# Side-chain replacements in a nanobody directed at a Nitrosopumilus AsnC/Lrp protein

The target was the transcription regulator AsnC/Lrp ligand binding domain-containing protein from Nitrosopumilus.

Target sequence: MGVSYLLLTCAIHKNTEVANTIRKLSGVREAVPVHGAYDCIVKVEKSTPDDAIQFILSSIRPLDDIRNIITLHDAPPLIMKQNV

Starting nanobody, numbered sequentially along the chain: QVQLVESGGGLVQAGGSLRLSCAVSGRTFSIKALGWFRQAPGKEREFVAGISWSGGTLYVADSAKGRFTISRDNAKNSVYLQMDSLKPEDTALYYCAAGRRMTASGMLEPEGYDYWGQGTQVTVSS

The two are predicted to dock like this:
């Protein structure tokens, strides 16, 4: 399982409603309305980055009241286990 | 014009299962989403589960997660709600609804849907 984070901008005054609905989507782990440069932060859990991209394109992108989506995939963990 | 016909309701014991069907006809090219709603006597209609017309997007109310599964058969223009582990509080008239737009602000609300079926009764006895 991999994790991706989405930074959404939404229709004006809609960030709480968008977050509530996004939270109901299969594969969404968290959706939090926020203030600032973005309106909602979404945590998506999928088996691969390609699965996350397909989920975003099929399930998030088509929603009419979402303006922009920035997708961030988790970075590989730093190698902490031995002398490499 | 879009027409929706629900079927599959009935009487079932607690812990049992039912499969609801919603047959969709008419101008189906205009539809973006289908949802299942339910209404118990004296209560407002409440969202249960929904699916995009394309079939790629599933969304489910917390009360239904893990128990209810929504699916679509593109060939038959039908949407199904598989209801497992039924409880007496699931007793309600179940409606299929279709929307011409798919908005995050409207997907969980009756106002987000343009066409409605007549409903099929589900009764869960203890």
């Amino acid at each position: 399982m991999g994790v991706s984070y989405l930074l959404l901008t939404c229709a004006i005054h809609k960030n709480t409603e968008v977050a509530n609905t996004i939270r109901k989507l299969s594969g969404v782990r968290e959706a939090v309305p926020v203030h600032g440069a973005y309106d909602c932060i979404v945590k998506v859990e999928k088996s691969t980055p390609d699965d996350a991209i397909q989920f975003i394109l099929s399930s998030i992108r088509p929603l009419d009241d979402i303006r922009n989506i920035i997708t961030l995939h988790d970075a590989p963990p730093l190698i902490m286990k031995q002398n490499v | 014009q879009v027409q929706l016909v629900e079927s599959g309701g009935g009487l079932v014991q607690a812990g049992g299962s039912l499969r609801l069907s919603c047959a969709v006809s008419g101008r189906t090219f205009s539809i973006k989403a289908l949802g299942w709603f339910r209404q118990a006597p004296g209560k407002e209609r409440e969202f249960v589960a929904g699916i995009s017309w394309s079939g790629g997007t599933l969304y489910v109310a917390d009360s239904a997660k893990g128990r209810f599964t929504i699916s679509r058969d593109n060939a038959k223009n039908s949407v199904y709600l598989q209801m497992d582990s039924l409880k007496p509080e699931d007793t309600a008239l179940y409606y299929c609804a279709a929307g011409r737009r798919m908005t995050a602000s409207g997907m969980l609300e009756p106002e987000g849907y343009d066409y409605w079926g007549q409903g099929t009764q589900v009764t869960v006895s203890s």

All structures and binding outcomes described here came from computational prediction, and none was measured.

## 1. R101→K and A104→N

Replacing R101→K and A104→N in CDR3 gave a predicted loss against the starting design, which remained the reference. R101 had formed a salt bridge with target D64, while A104 lay against the helical target residues V18 and T21 and hydrogen-bonded through its backbone to target T21 and D65. The mutant could not be placed reliably. Lysine preserved the charge, so crowding by asparagine was a plausible cause, although neither replacement was isolated.

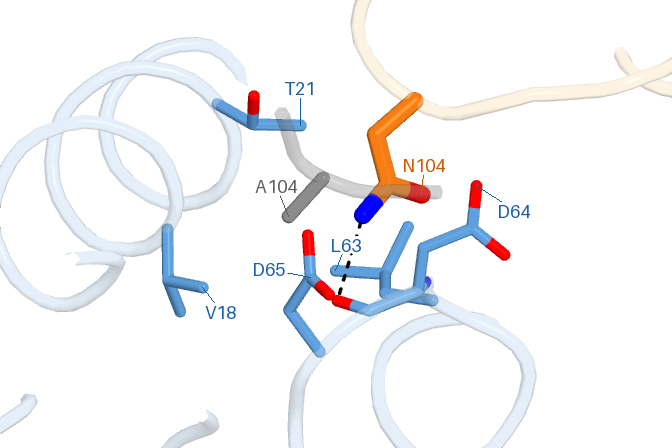
A104→N beside target V18, T21 and D65, with the old side chain gray, the new one orange and target residues blue. These views use one predicted model apiece and draw its polar contacts as dashes; some don't hold up in repeat predictions, and the text doesn't count them.

## 2. A104→F

On its own, A104→F was predicted to be deleterious. No dependable binding geometry emerged, so the fate of alanine's contacts with target V18, T21 and D65 was unknown. The space occupied by its methyl group probably could not accommodate an aromatic ring.

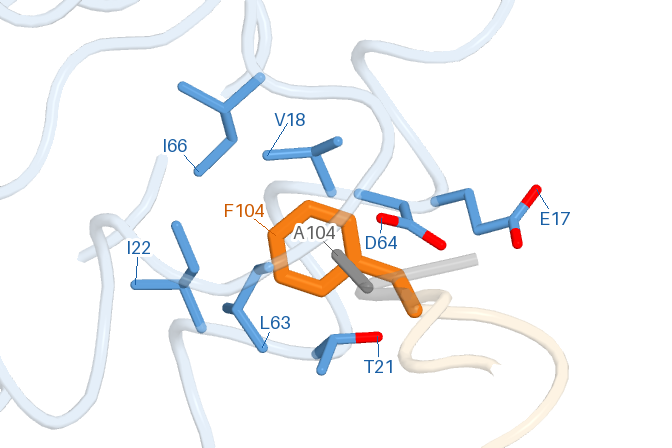
A104→F among target residues including V18, T21 and L63.

## 3. T57→S and T103→L

T57→S in CDR2 and T103→L in CDR3 produced a large predicted gain, and this mutant became the reference. Serine kept threonine's hydrogen bonds to the target's S58 backbone and S59, whereas leucine extended the packing at 103 from target D64 to D65. Binder L58 and M102 added backbone hydrogen bonds to target S26 and D64, respectively, and binder Y59 reached target T21, although binder M107 left target L63. Both loops may have seated better, but the credit could not be divided.

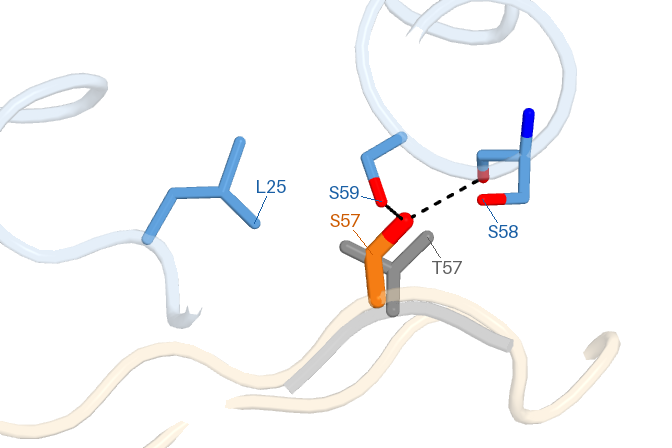
T57→S with target L25, S58 and S59.

## 4. G56→L and L108→T

A predicted loss followed G56→L in CDR2 and L108→T in CDR3, and both were discarded. Leucine at 56 touched target S58 but lacked glycine's backbone hydrogen bond to target S59. Threonine at 108 hydrogen-bonded to target T21 and still met T21 and K24, but no longer reached N20. The salt bridge of binder R101 and the packing of binder A104 on target T21 also disappeared. The new polar contact apparently did not offset these changes.

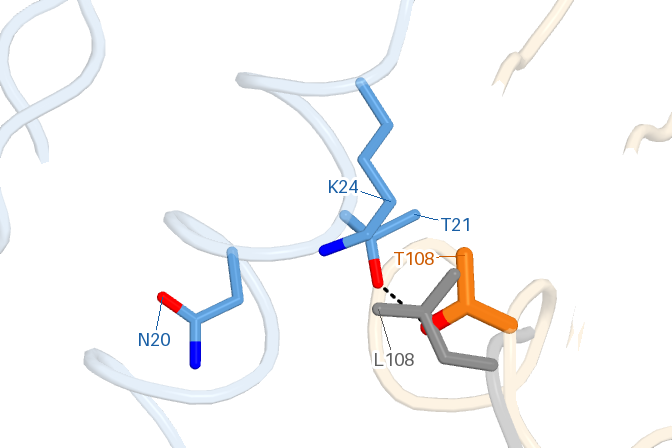
L108→T beside target N20, T21 and K24.

## 5. Y59→F and M102→L

The combination of Y59→F in CDR2 and M102→L in CDR3 was predicted to be beneficial and became the reference. Phenylalanine covered target T21, K24 and L25 as tyrosine had, suggesting that the hydroxyl was dispensable. Leucine retained methionine's contact with target L63 and its backbone bonds to D64, and also reached P62, a nonpolar loop residue suited to a branched hydrocarbon. Binder K32 gained a salt bridge with target D64, and binder S57 bonded to the target's S59 backbone.

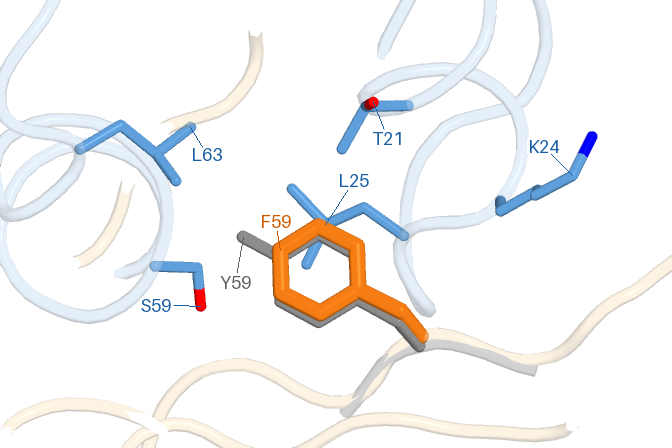
Y59→F with target residues including T21, K24 and L25.

## 6. S57→M and L102→A

Together, S57→M and L102→A caused a large predicted loss, leaving the reference unchanged. The mutant had no trustworthy placement on the target. Methionine lacked the hydroxyl with which serine could bond to target S59, and alanine was probably too short to cover target P62 and L63. Either could have been responsible.

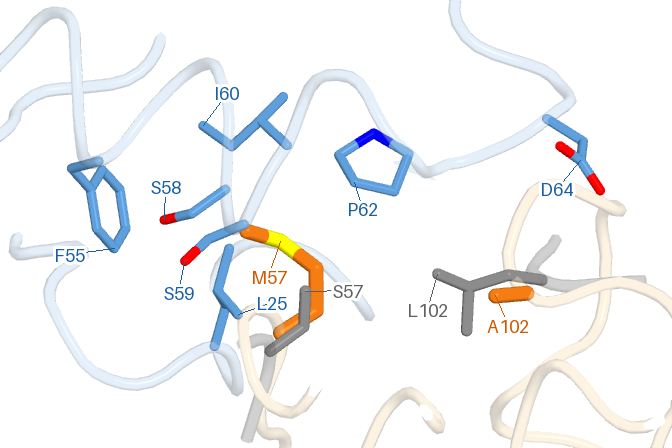
L102→A and S57→M, laid onto the earlier design's pose, with target residues including S58, S59 and P62.

## 7. G56→N

The single CDR2 replacement G56→N brought a predicted gain and was carried into the reference. Asparagine packed against target S58 while preserving the backbone hydrogen bond to target S59. The leucine mutant had made the first contact but lost the second, so a compact polar side chain seemed better suited to this serine-bearing helix.

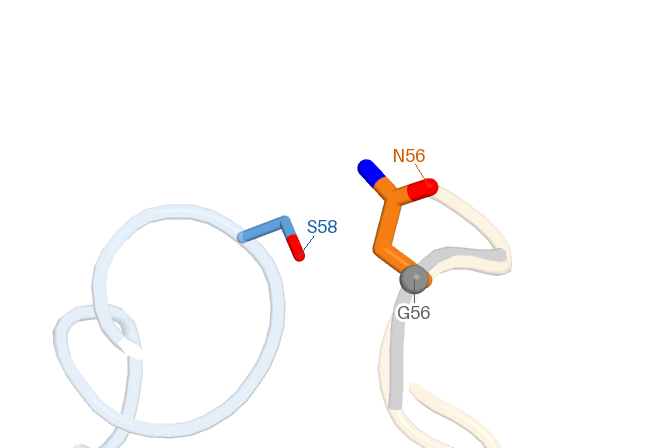
G56→N next to target S58.

## 8. S57→N

S57→N was predicted to be strongly deleterious and was not kept. Like serine, asparagine lay against target S59 and bonded to its backbone. Its neighbours suffered, however: binder N56 lost its contacts with target S58 and S59, and binder L58 lost part of its backbone bonding to target S26. The larger side chain probably displaced this stretch of CDR2.

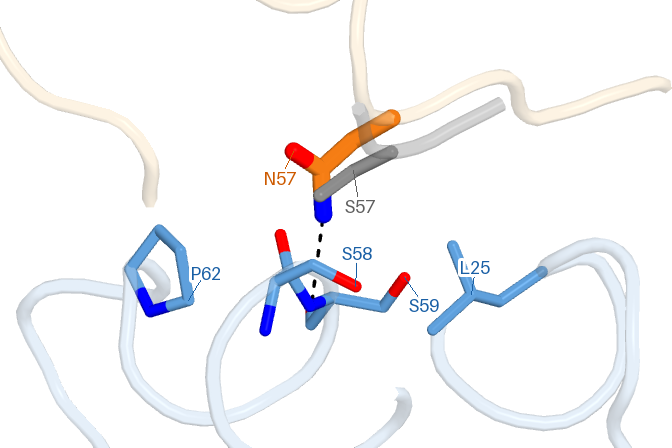
S57→N with target L25, S58, S59 and P62.

## 9. L58→R and S105→W

L58→R in CDR2 with S105→W in CDR3 gave a predicted loss, and the reference stood. Arginine preserved the backbone bonds to target S26. Tryptophan spread from target K14 to I12 and D65 and still hydrogen-bonded to D65, but the backbone bond that serine had made to that aspartate was gone. Broader packing may have been a poor exchange for it, though a cost from arginine could not be excluded.

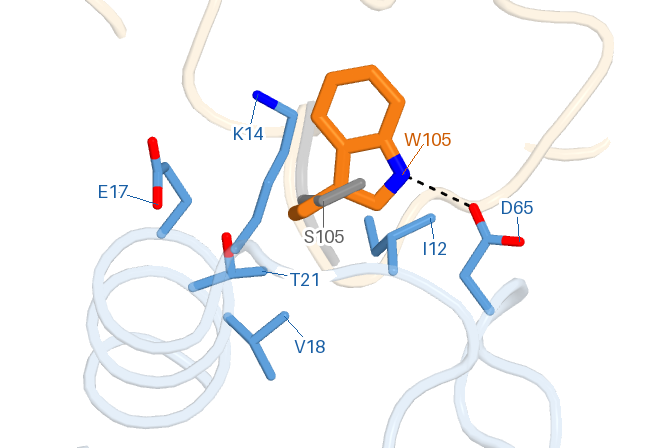
S105→W among target residues including I12, K14 and D65.

## 10. S57→T and L58→F

A large predicted loss ruled out the adjacent replacements S57→T and L58→F. Threonine bonded to the backbones of target S58 and S59, but phenylalanine merely rested against target S26, without leucine's backbone bonds. Binder V60 also lost its backbone pairing with target K24, and binder M107 left target T21. Despite a salt bridge gained between binder D62 and target K24, the result suggested that main-chain pairing along this edge mattered.

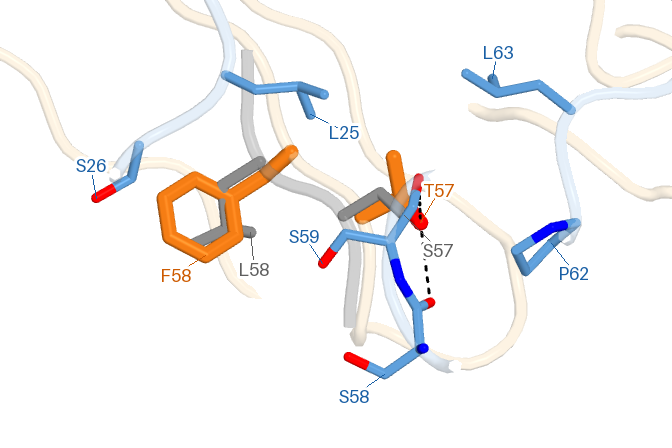
S57→T and L58→F with target residues including S26, S58 and S59.

## 11. S57→Q and R101→G

The mutant carrying S57→Q and R101→G showed a large predicted loss and was dropped. Its position on the target was too uncertain to assign contacts. R101 had only grazed target D64 in the reference, so glutamine's bulk beside target S59 was the likelier cause, although glycine could also have loosened CDR3.

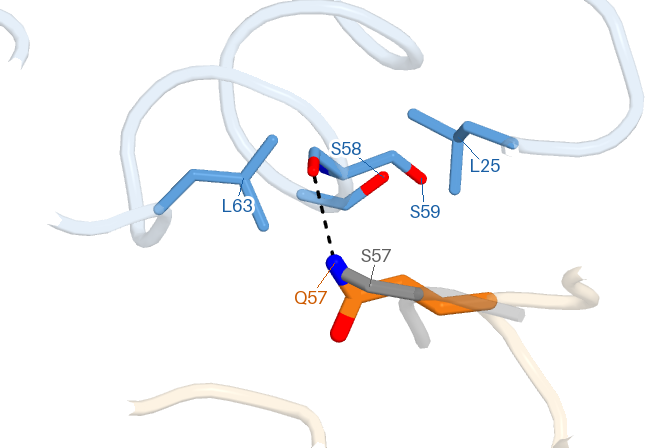
S57→Q with target L25, S58, S59 and L63.

## 12. N56→T

N56→T was predicted to be neutral, and asparagine stayed in the reference. Threonine kept the packing on target S58 and the backbone bond to S59, and added a hydrogen bond to the S58 backbone, while binder L103 lost contact with target D64. Either compact polar residue appeared to serve at this position.

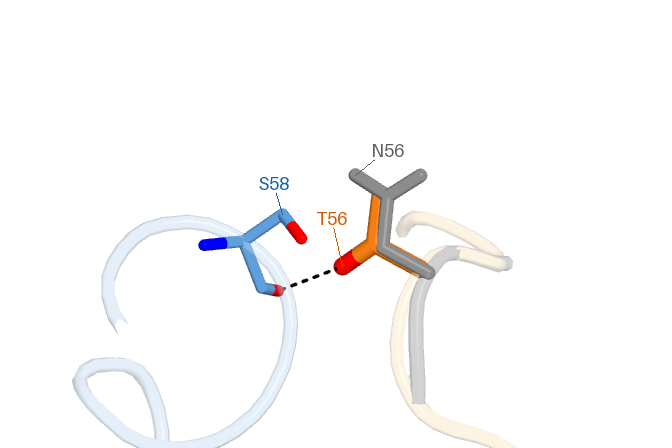
N56→T next to target S58.

## 13. F59→M and A104→G

Introducing F59→M and A104→G led to a large predicted loss, so neither was retained. No reliable complex was obtained. The replacements removed the ring that had covered target T21, K24 and L25 and the methyl group that had met target V18, T21 and L63. Both probably weakened packing around the same target helix, in unknown proportions.

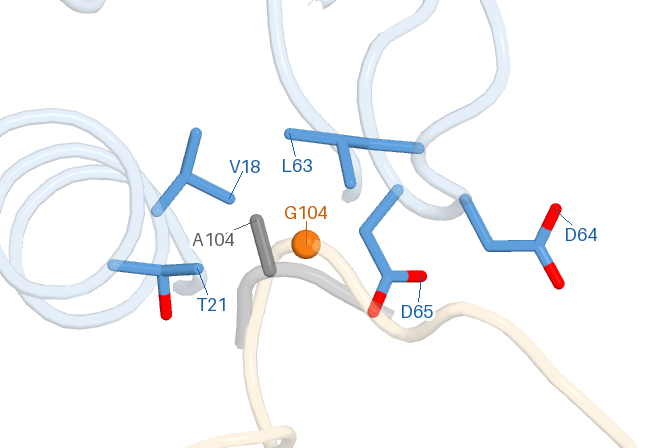
A104→G with target residues including V18, T21 and L63.

## 14. L58→V and L108→N

L58→V and L108→N were jointly predicted to be deleterious and were set aside. Valine preserved the backbone bonds to target S26 and added packing there. Asparagine traded leucine's coverage of target N20, T21 and K24 for a hydrogen bond to T21. Binder A104 shifted from target T21 to I66, and binder L102 and L103 each lost some contact with target D64. As in mutant 4, a polar residue at 108 seemed to unsettle CDR3.

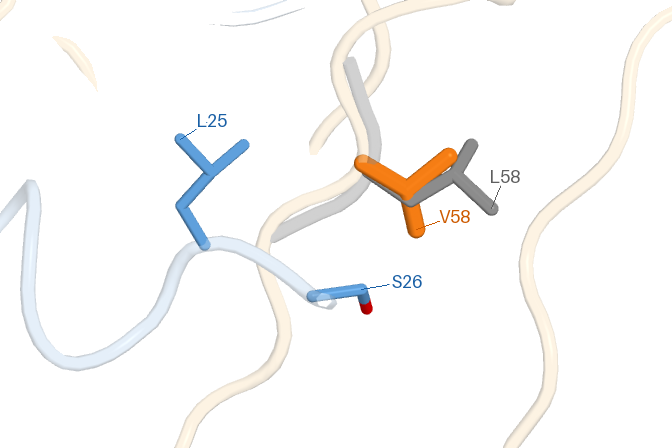
L58→V beside target L25 and S26.

## 15. L102→Y

For L102→Y the outcome was a predicted loss, and leucine remained. Tyrosine still packed on target P62 and L63 and paired with the D64 backbone, but a further backbone hydrogen bond to D64 was lost. The contact change was modest and explained little, although the larger ring may have fitted this target loop less well.

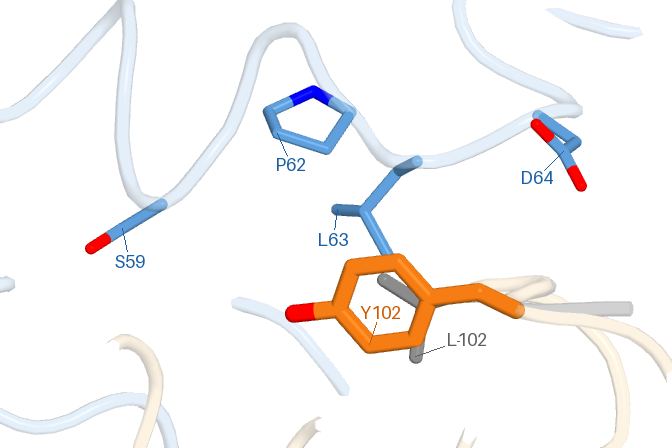
L102→Y with target S59, P62, L63 and D64.

## 16. F59→Y and L103→T

Restoring the starting residues through F59→Y and L103→T produced a large predicted loss, and the reference held. Tyrosine met the same target residues as phenylalanine, whereas threonine touched target D64 but not D65. Binder S57 exchanged its bond to the target's S59 backbone for one to the side chain, and binder L102 lost a backbone bond to target D64. The result agreed with mutants 3 and 5 without separating the two positions.

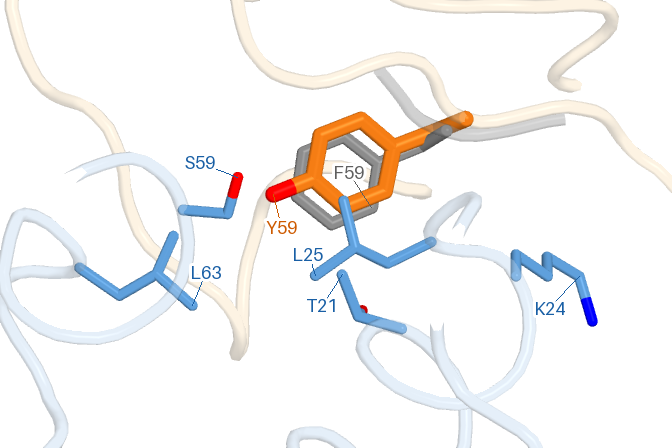
F59→Y with target residues including T21, K24 and L25.

## 17. L103→R

L103→R yielded a predicted gain and became the reference. Arginine packed on target D65 but no longer on D64, and binder G106 gained a backbone hydrogen bond to target E17. Binder A104 and S105 left target L63 and K14, respectively. Binder L102 lost the same bond as in mutants 15 and 16, so that bond was evidently not decisive. A positive charge plausibly suited this acidic loop, although arginine formed no modelled salt bridge.

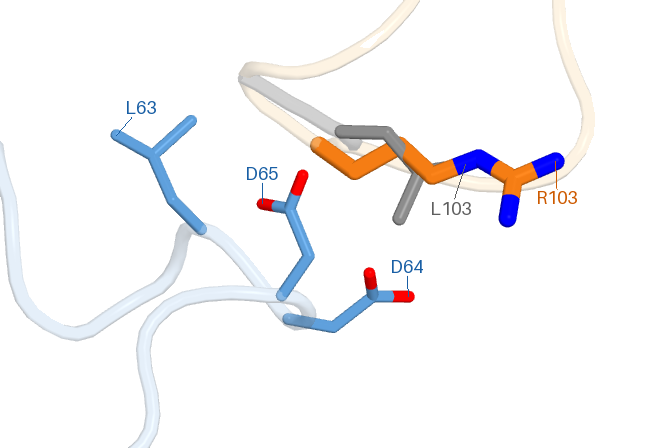
L103→R beside target L63, D64 and D65.

## 18. S57→I and S105→N

S57→I combined with S105→N was predicted to be strongly deleterious, and both serines were kept. The mutant could not be positioned with any certainty. Isoleucine put nonpolar bulk where serine had bonded to target S59, while asparagine enlarged a residue that had touched target E17 and bonded to D65 through both backbone and side chain. Either site may have been overfilled.

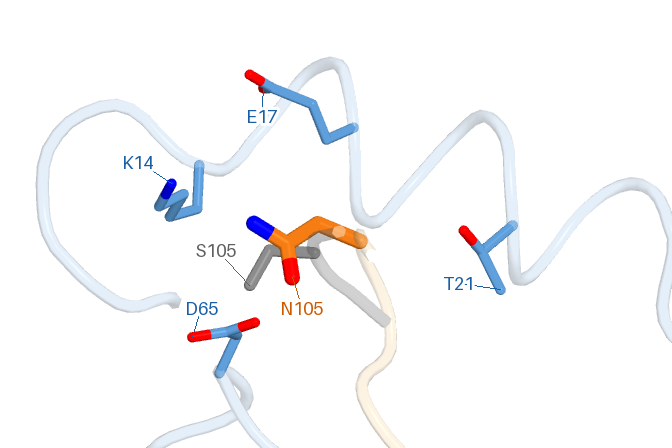
S105→N with target K14, E17, T21 and D65.

## 19. F59→T and S105→E

With F59→T and S105→E came a large predicted loss, and the reference was unchanged. Here too the binding geometry was unresolved. Threonine was probably too small to replace the ring over target T21, K24 and L25, and glutamate would have brought a negative charge close to target E17 and D65.

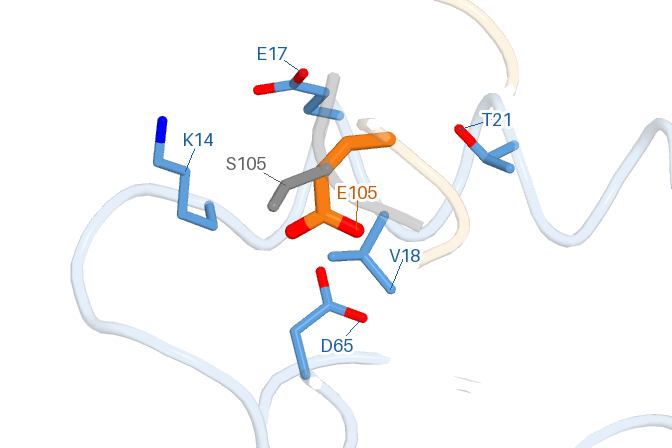
S105→E, laid onto the earlier design's pose, with target residues including E17 and D65.

## The resulting design

Mutant 17 was the best overall, with a confidently modelled interface and a large predicted gain over the starting nanobody. It carried G56→N, T57→S, Y59→F, M102→L and T103→R.

Final sequence: QVQLVESGGGLVQAGGSLRLSCAVSGRTFSIKALGWFRQAPGKEREFVAGISWSGNSLFVADSAKGRFTISRDNAKNSVYLQMDSLKPEDTALYYCAAGRRLRASGMLEPEGYDYWGQGTQVTVSS

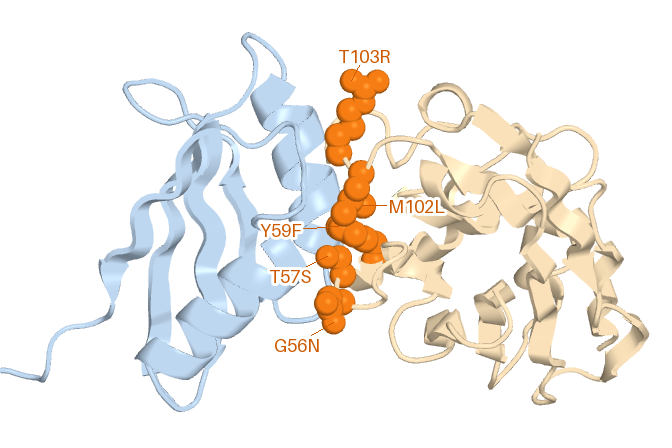
The whole final complex, with the target pale blue, the binder pale orange and side chains that differ from the start as orange spheres.

## What the predictions favored

In CDR2, the predictions favored compact polar residues against target S58 and S59: asparagine or threonine at binder position 56, and serine at 57. Every mutant that enlarged S57 gave a large predicted loss, although only asparagine was tested alone. Binder L58 and framework V60 paired their backbones with target S26 and K24, holding between them an aromatic residue, preferably F59, over target T21, K24 and L25.

In CDR3, the predictions favored leucine at 102 against target P62 and L63, and a long side chain, ideally arginine, at 103 beside target D65. Binder R101 bridged to target D64. Alanine at 104 suited the space by target V18 and T21, serine at 105 bonded to target D65, and leucine at 108 covered target N20, T21 and K24.

The predictions argued against added bulk at binder positions 57, 102, 104 and 105, and against disturbing the backbone pairing at 58 and 60. On the less direct evidence of paired replacements, they also disfavored removing the ring at 59, shrinking 102 or 104, making 108 polar, and placing a negative charge beside target E17 and D65.